The starting design was an antibody Fv, a heavy and a light variable domain, modelled against a YheU family protein from an unclassified Planctomycetota bacterium.

Target sequence: MVRPSEEPPSGVHIPLDQLSDDALHAIVEEFVTRDGTEHTEGDRKVAQVLELLERGKAEVWFDEKTRTCNILKVE

Starting design: VH: EVQLQESGPGLVKPSQSLSLTCTVTGYSSASIYTLNWLRQLPGNKLEWMGYINYSGKIVYNPSLKRRISITRDTSKNQFFLQLNSVTTEDTATYYCARSELRYLPYMVYWGQGTSVTVSS VL: DIQMTQTTSSLSASLGDRVTISCRASQDVLRFLNWYQQKPDGTVKLLIYYTSKLASGVPSRFSGSGSGTDYSLTISNLDQDDIATYFCQQFFIDPKTFGGGTKLEIK

Backbone model:
Amino acid sequence: MVRPSEEPPSGVHIPLDQLSDDALHAIVEEFVTRDGTEHTEGDRKVAQVLELLERGKAEVWFDEKTRTCNILKVE
Amino acid sequence: EVQLQESGPGLVKPSQSLSLTCTVTGYSSASIYTLNWLRQLPGNKLEWMGYINYSGKIVYNPSLKRRISITRDTSKNQFFLQLNSVTTEDTATYYCARSELRYLPYMVYWGQGTSVTVSS
Amino acid sequence: DIQMTQTTSSLSASLGDRVTISCRASQDVLRFLNWYQQKPDGTVKLLIYYTSKLASGVPSRFSGSGSGTDYSLTISNLDQDDIATYFCQQFFIDPKTFGGGTKLEIK
Repeated sequence: MVRPSEEPPSGVHIPLDQLSDDALHAIVEEFVTRDGTEHTEGDRKVAQVLELLERGKAEVWFDEKTRTCNILKVE
Repeated sequence: EVQLQESGPGLVKPSQSLSLTCTVTGYSSASIYTLNWLRQLPGNKLEWMGYINYSGKIVYNPSLKRRISITRDTSKNQFFLQLNSVTTEDTATYYCARSELRYLPYMVYWGQGTSVTVSS
Repeated sequence: DIQMTQTTSSLSASLGDRVTISCRASQDVLRFLNWYQQKPDGTVKLLIYYTSKLASGVPSRFSGSGSGTDYSLTISNLDQDDIATYFCQQFFIDPKTFGGGTKLEIK
């Protein structure tokens, strides 16, 4: 997973206003799943990540090599 | 398991409004979801009409803006479609659908569909 | 609006065959693409979400792949129960849009 703050991301930044709500939620759910979150905490983690995105503390990036979307912190 | 069922009149006259109800039954623990209306026009043409989500946010297909209204009654587990000023081009099978995010797996539930004919 | 195209409108195959159904988007949809199955009675269910992820309860003989503008659904070991129309649907940008469908028949 690429970290955002000190190195150029290896992918393409996707502005949040271009994504449908369905796409945004799919990205966040997949991110939480890859992070190994337990079932009982999944919804809470999804809500936390969505809040970070809304506040500008995280961004969505498309990784052209893996052809997946990643969520990277903004420092 | 979540189930959806469309209901409403099957025949509507041109220039009137089409009103449909979707009743959602069954249990789901998902707290993040959208409640969608879709229709299938002649020639297998599926068209997404819009949704209302868990927070009350509404998004419409621009092709139907100014004619469409989606509302919900959470106390009855129902959501509604109103399409104003219908013409024969609005003849279709109408579906409601619930799109859920769960931790895993991702789920989309469709109603059985209801046929609506717009005719004099 | 993103136009989704399924150039094959109907497909005939034999039991046990492997078939591939294609879907093309008018622009990159970044893998935000679903596949739905519509049975002859009109009932619809999700088969594949986000290009390649199998929906709950869907047999593993269904698979999806693709990227950019080109996507496909593969059905292996065709079964009588697979008689249906298959639709792709992008959800990258609203309005969500569907392909025209590919009707699968078993000879």

Numbering runs sequentially along each chain. Binder residues are marked heavy or light, and unmarked residues are the target's. All structures and outcomes were computed, with the effect of each edit inferred from a predicted interface rather than measured.

The Fv straddled the target helix beginning near Asp21. Heavy Lys57 and light Lys96 formed salt bridges with Asp21 and Asp22, heavy Leu101 lay against His25, and light Phe32 covered Ala23 and Ile27. Light Phe91 and Phe92 hydrogen-bonded through their backbones to Ser20, in the preceding loop.

The first round combined heavy Ile32Tyr in CDR-H1 and heavy Ser55Arg in CDR-H2. Relative to the start, predicted affinity was raised. The isoleucine had only grazed His25, whereas the tyrosine ring packed against it, and the arginine reached Glu54 to form a salt bridge. Hydrogen bonds to Asp21, Asp22 and His25 also appeared nearby. Either edit could have been responsible, and both entered the current lead.

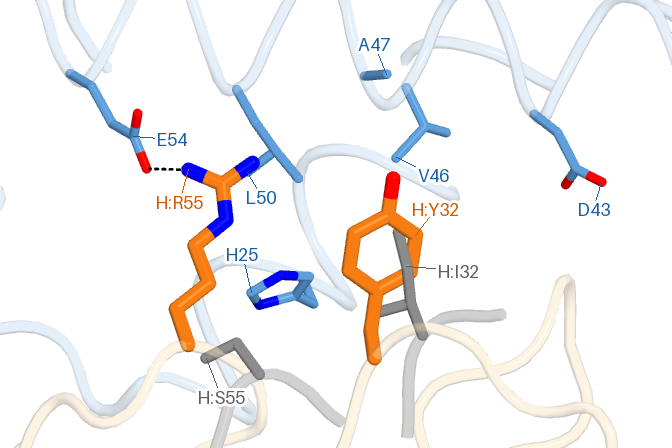
Heavy Ile32Tyr and Ser55Arg near His25 and Glu54, with old side chains gray, new ones orange and target residues blue. Only one of the repeated predictions is pictured each time, with dashes for its possible hydrogen bonds; a bond that most other predictions lack is treated as absent in the text.

For heavy Tyr103Arg and Tyr106Leu in CDR-H3, with light Ile93Leu in CDR-L3, essentially no effect on affinity was expected. Heavy residue 103 traded packing on Thr33, His39 and Gly42 for a backbone hydrogen bond to Glu29. Heavy Leu106, lacking a hydroxyl, lost Asp22, while light Leu93 still touched Gln18. Both tyrosines seemed replaceable here, but the lead stood.

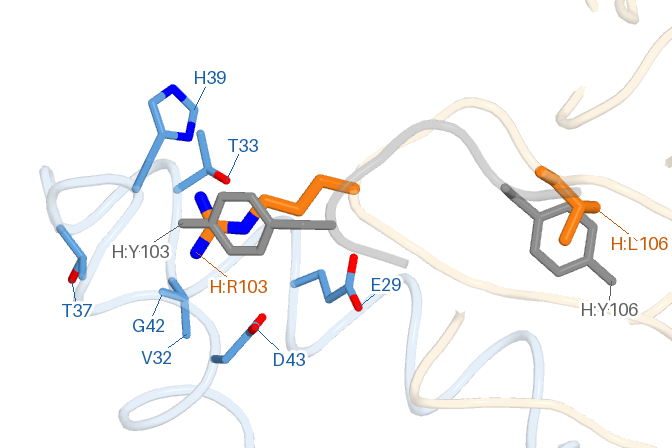
Heavy Tyr103Arg and Tyr106Leu, with Glu29, Thr33, His39 and Gly42.

Carrying heavy Tyr32Gln, heavy Leu101His in CDR-H3 and light Ile93Gln, the binder was predicted to attach less firmly. The histidine gained a hydrogen bond to Asp22, but the glutamines only brushed the target where their predecessors had packed on His25 and Gln18. Three hydrogen bonds elsewhere vanished, so one new polar contact was apparently poor compensation.

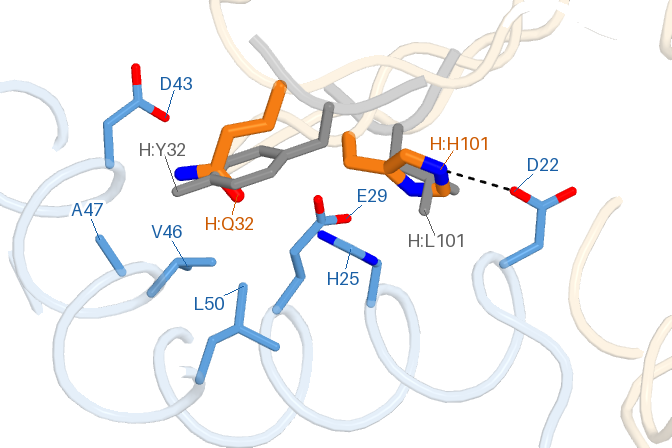
Heavy Tyr32Gln and Leu101His, with Asp22, His25 and Val46.

The next round paired light Phe32Arg in CDR-L1 with light Asp94Ser in CDR-L3. Predicted affinity fell sharply. No reliable bound arrangement emerged, so the new contacts could not be read. Placing a charge against nonpolar Ala23 and Ile27 was a plausible cause, although the edit beside Ser20 may have contributed.

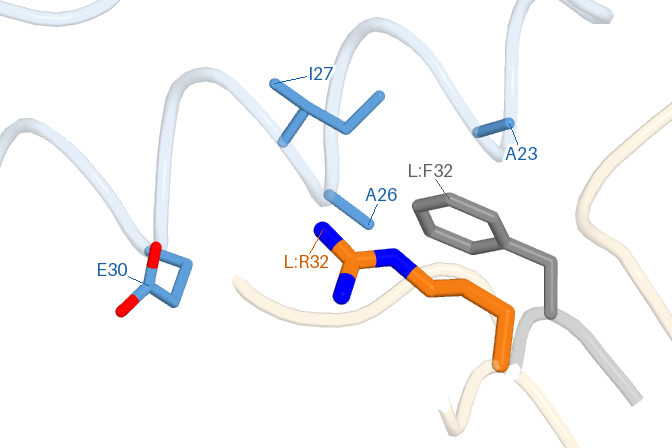
Light Phe32Arg, with Ala23, Ala26, Ile27 and Glu30.

The computed effect of heavy Tyr103Thr with light Phe92Gln in CDR-L3 was detrimental. The threonine gave up the tyrosine's packing for a backbone bond to Glu29. The glutamine kept the bond to Ser20 and added one to the Gln18 backbone, but abandoned Ile14 and Leu19, hydrophobic residues probably better served by a ring.

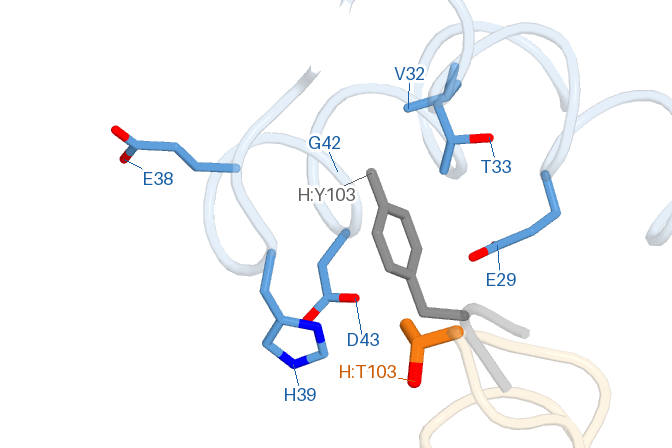
Heavy Tyr103Thr, with Glu29, Thr33, His39 and Gly42.

With heavy Tyr32Gly and Leu101Pro, the binder was expected to hold far less firmly. Both positions lost their packing on His25, and heavy Ser99 and Tyr106 released Asp22. Glycine has no side chain to offer, and proline may have distorted CDR-H3.

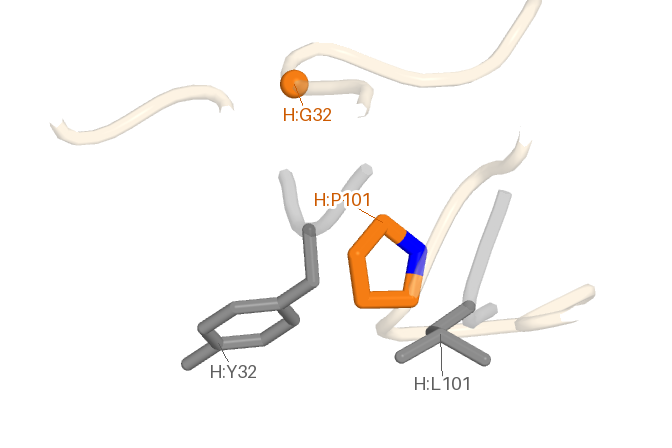
Heavy Tyr32Gly and Leu101Pro, with the old binder laid onto the new pose and no target residue near enough to draw.

Heavy Leu101Asn and Tyr103Phe followed, and modelled affinity was greatly lowered. The asparagine scarcely reached His25, while the phenylalanine settled on Glu29 and Val46, away from the tyrosine's site. Loss of nonpolar cover over His25 was one likely contributor.

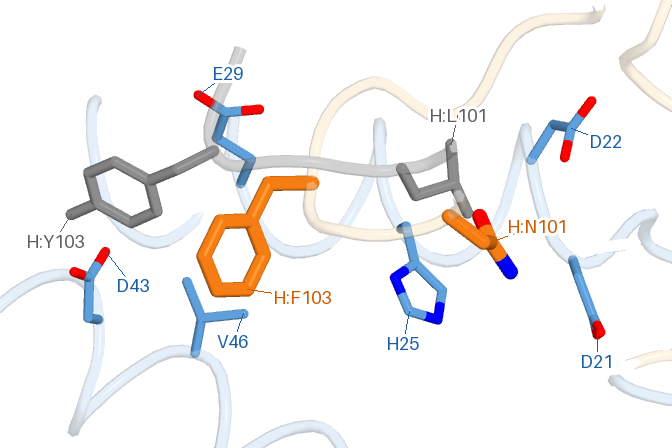
Heavy Leu101Asn and Tyr103Phe near His25, Glu29 and Val46, with the old binder laid onto the new pose.

From heavy Leu101Phe with light Phe32Gln, no clear effect on affinity was predicted. The phenylalanine retained His25 and extended to Asp22. The glutamine still lay on Ala23 and Ile27, suggesting that this patch could accept a neutral side chain without a ring. The lead was unchanged.

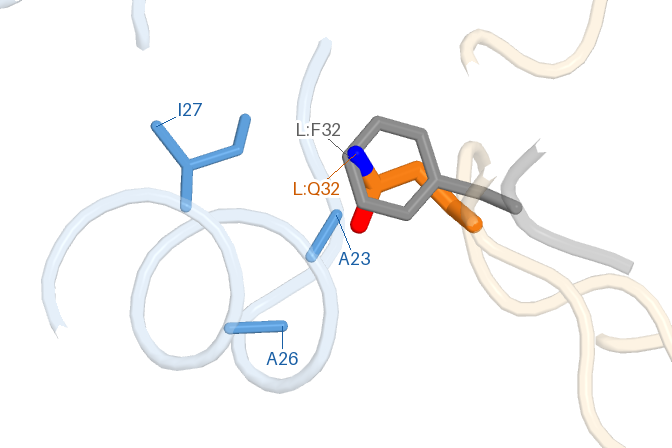
Light Phe32Gln, with Ala23, Ala26 and Ile27.

Bearing heavy Tyr32Asn, heavy Arg102Pro in CDR-H3 and light Asp94Met, the binder was predicted to attach much more weakly. The methionine added a backbone bond to Gln18, but the asparagine lost His25, and the proline, like the arginine before it, made little contact. The pose shifted, and CDR-H2 lost its bonds from heavy Asn53, Tyr54 and Lys57 to Asp21 and His25.

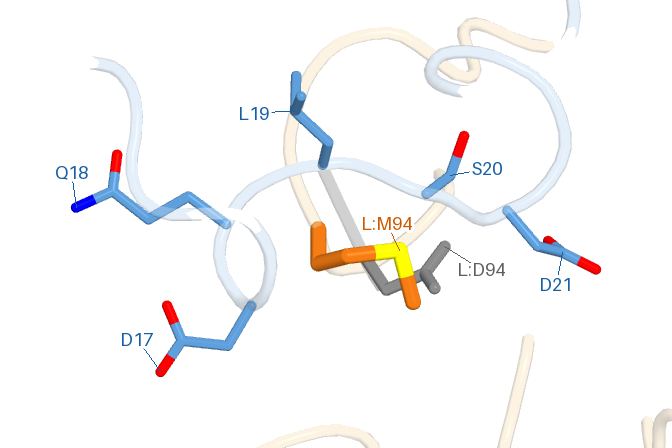
Light Asp94Met, with Gln18, Leu19 and Ser20.

Next came heavy Leu104Tyr in CDR-H3 and light Phe91Val in CDR-L3, which lowered predicted affinity. Heavy residue 104 remained peripheral. The valine preserved the backbone bond to Ser20 but no longer covered Asp22 and Ala23, presumably because it was too short.

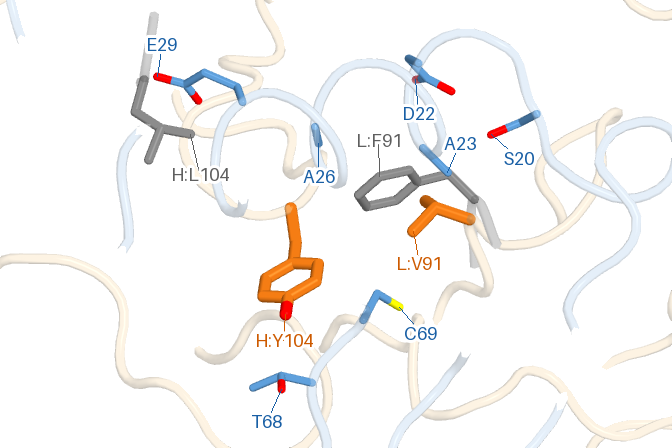
Light Phe91Val and heavy Leu104Tyr, with Ser20, Asp22, Ala23 and Ala26.

The expected effect of heavy Leu101Lys with light Phe92Leu was unfavorable. The lysine left His25 and merely grazed Glu29, forming no salt bridge. The leucine kept Leu19 and Ser20 but missed Ile14. Each edit thus removed some packing.

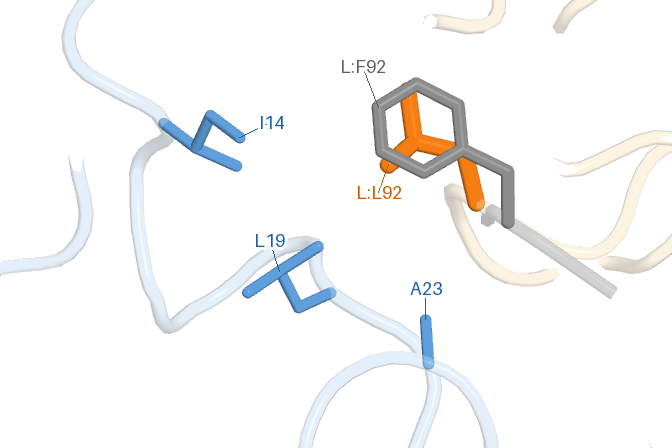
Light Phe92Leu, with Ile14, Leu19 and Ala23.

Carrying heavy Asn53Gln in CDR-H2 with light Phe92Asn and Asp94Phe, the binder was modelled as holding far less firmly. The original residues had bonded to Asp21, covered Ile14 and Leu19, and rested on Ser20, respectively. No dependable pose remained from which to apportion the loss.

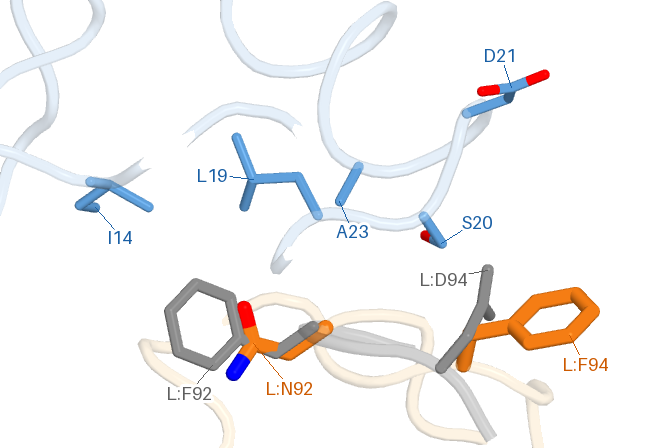
Light Phe92Asn and Asp94Phe, with Ile14, Leu19 and Ser20.

Another round tested heavy Leu101Val and Tyr103Met. Predicted affinity was neither clearly raised nor lowered, and the lead stayed. The valine still packed on His25, consistent with a preference for a hydrophobic side chain of no fixed size. The methionine exchanged the tyrosine's packing for a backbone bond to Glu29.

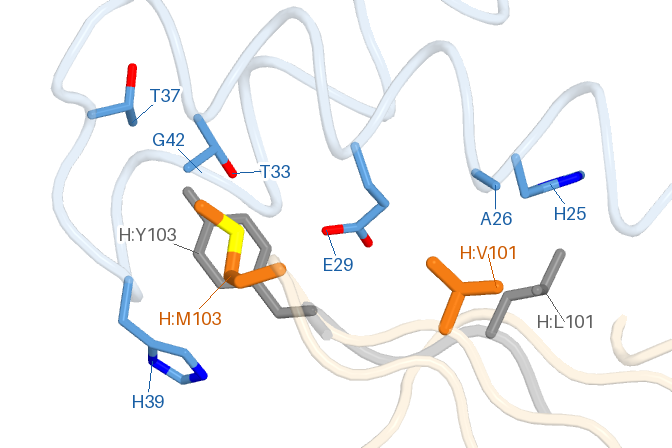
Heavy Leu101Val and Tyr103Met, with His25, Glu29 and His39.

For heavy Arg102Tyr and Tyr103Gly with light Phe92Leu, the computed effect was strongly detrimental. The new tyrosine packed broadly on His25, Asp43, Val46 and Ala47, but heavy Tyr32 and Tyr54 lost their hold on His25, perhaps displaced by it. The glycine offered only a backbone bond to Glu29, and the leucine again missed Ile14.

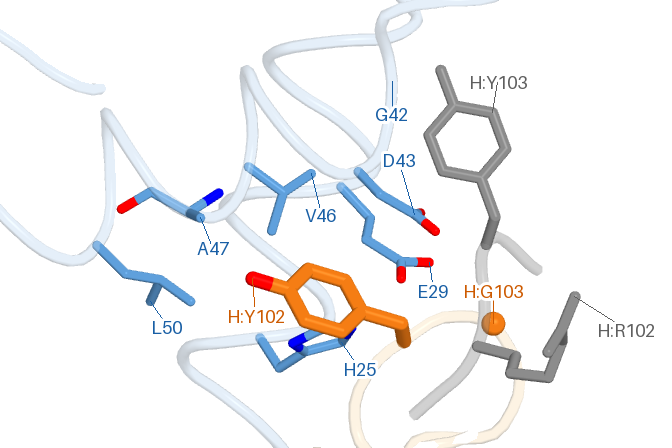
Heavy Arg102Tyr and Tyr103Gly, with His25, Glu29, Asp43 and Val46.

With light Ser52Asn in CDR-L2, light Ile93Leu and light Asp94Asn, the binder was predicted to attach more firmly. Light residue 52 stayed clear of the target. Light Leu93 extended its packing from Gln18 to Leu19, and light Asn94 added a backbone bond to Gln18 while keeping Ser20. Removing a negative charge near this acidic helix may have helped, though other neutral replacements had appeared in poorer designs. All three edits were carried forward.

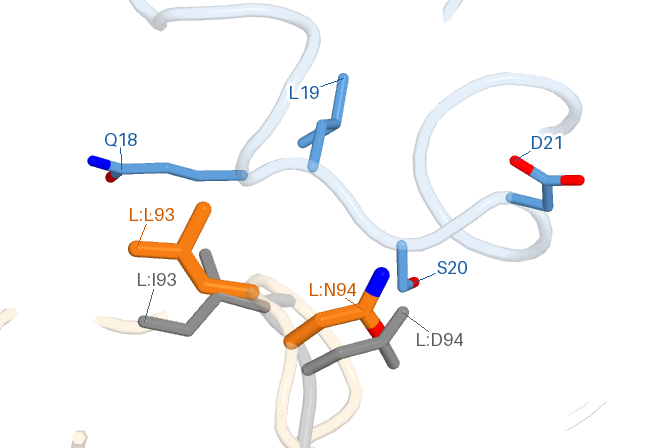
Light Ile93Leu and Asp94Asn, with Gln18, Leu19, Ser20 and Asp21.

Heavy Tyr103Asp and light Phe91Tyr were then combined, and predicted affinity rose. The new tyrosine kept the phenylalanine's contacts with Ser20, Asp22 and Ala23. The aspartate gave up Glu29 and lay near Asp43, a pairing of like charges that would ordinarily repel. The contacts did not explain the gain, but this became the current lead.

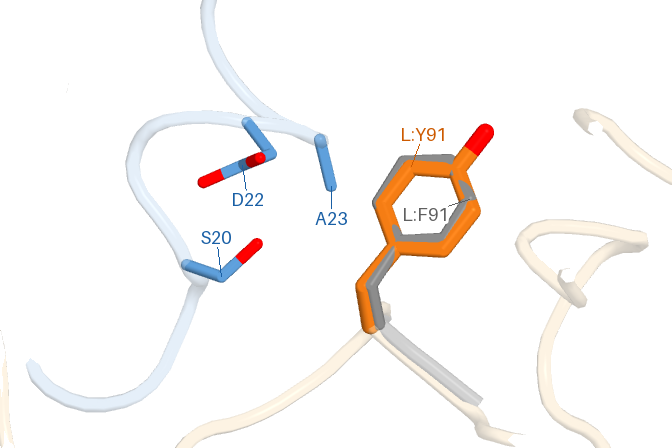
Light Phe91Tyr, with Ser20, Asp22 and Ala23.

The expected effect of heavy Arg102Ser and Tyr106Leu with light Lys96Leu in CDR-L3 was detrimental. In the current lead, heavy Arg102 formed a salt bridge with Asp43 and packed on Val46, and serine did neither. The two leucines removed a hydrogen bond and a salt bridge to Asp22.

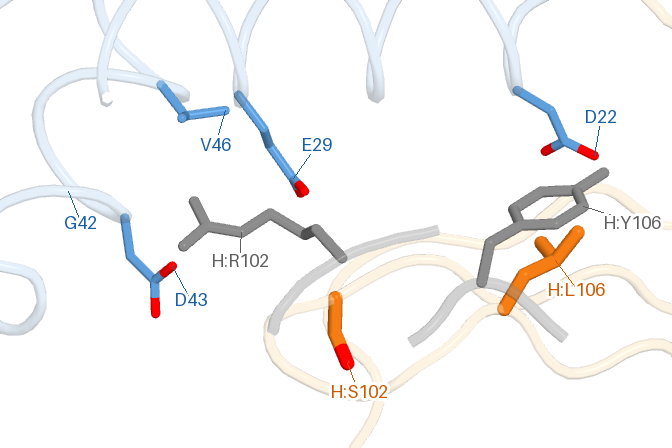
Heavy Arg102Ser and Tyr106Leu, with Asp22, Asp43 and Val46.

Carrying heavy Ile58Thr in CDR-H2 with heavy Arg102Ser and Tyr106Leu, the binder was predicted to attach with about equal firmness. The two CDR-H3 edits lost the same contacts as before, and heavy residue 58 had no stable contact in either form. Because light Lys96 was retained this time, the comparison suggested that losing its salt bridge to Asp22 had caused the preceding decline. The lead was kept.

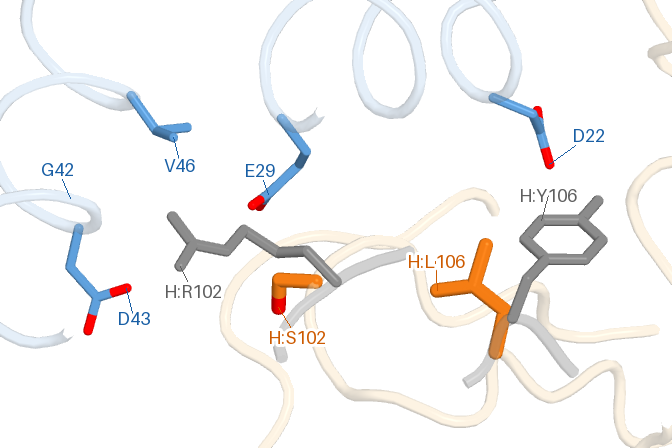
Heavy Arg102Ser and Tyr106Leu, with Asp22, Glu29 and Asp43.

The best design overall came from round sixteen and carried heavy Ile32Tyr, Ser55Arg and Tyr103Asp with light Ser52Asn, Phe91Tyr, Ile93Leu and Asp94Asn. Its interface was confidently modelled, and its predicted binding was far stronger than at the start.

Final design: VH: EVQLQESGPGLVKPSQSLSLTCTVTGYSSASYYTLNWLRQLPGNKLEWMGYINYRGKIVYNPSLKRRISITRDTSKNQFFLQLNSVTTEDTATYYCARSELRDLPYMVYWGQGTSVTVSS VL: DIQMTQTTSSLSASLGDRVTISCRASQDVLRFLNWYQQKPDGTVKLLIYYTNKLASGVPSRFSGSGSGTDYSLTISNLDQDDIATYFCQQYFLNPKTFGGGTKLEIK

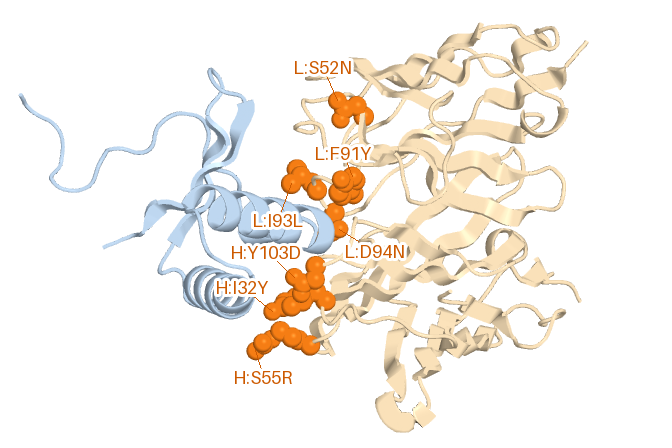
The final complex, with the target pale blue, the binder pale orange and side chains differing from the start as orange spheres.

The predictions favored a binder that met Asp21 and Asp22 with positive charges and hydrogen-bond donors, notably light Lys96, heavy Lys57 and the polar residues of CDR-H2. His25 was best covered by tyrosine at heavy 32 and a hydrophobic residue at heavy 101. Along the stretch from Ile14 to Ala23, they favored aromatic rings at light 91 and 92, followed by leucine and asparagine, with backbone bonds to Gln18 and Ser20. Heavy 102, 103 and 106 tolerated some replacements.

Although most edits were tested only in combination, the predictions argued against polar residues or proline at heavy 101, giving up the rings at heavy 32 or light 91 and 92, arginine against Ala23 and Ile27, and removing the lysine that paired with Asp22.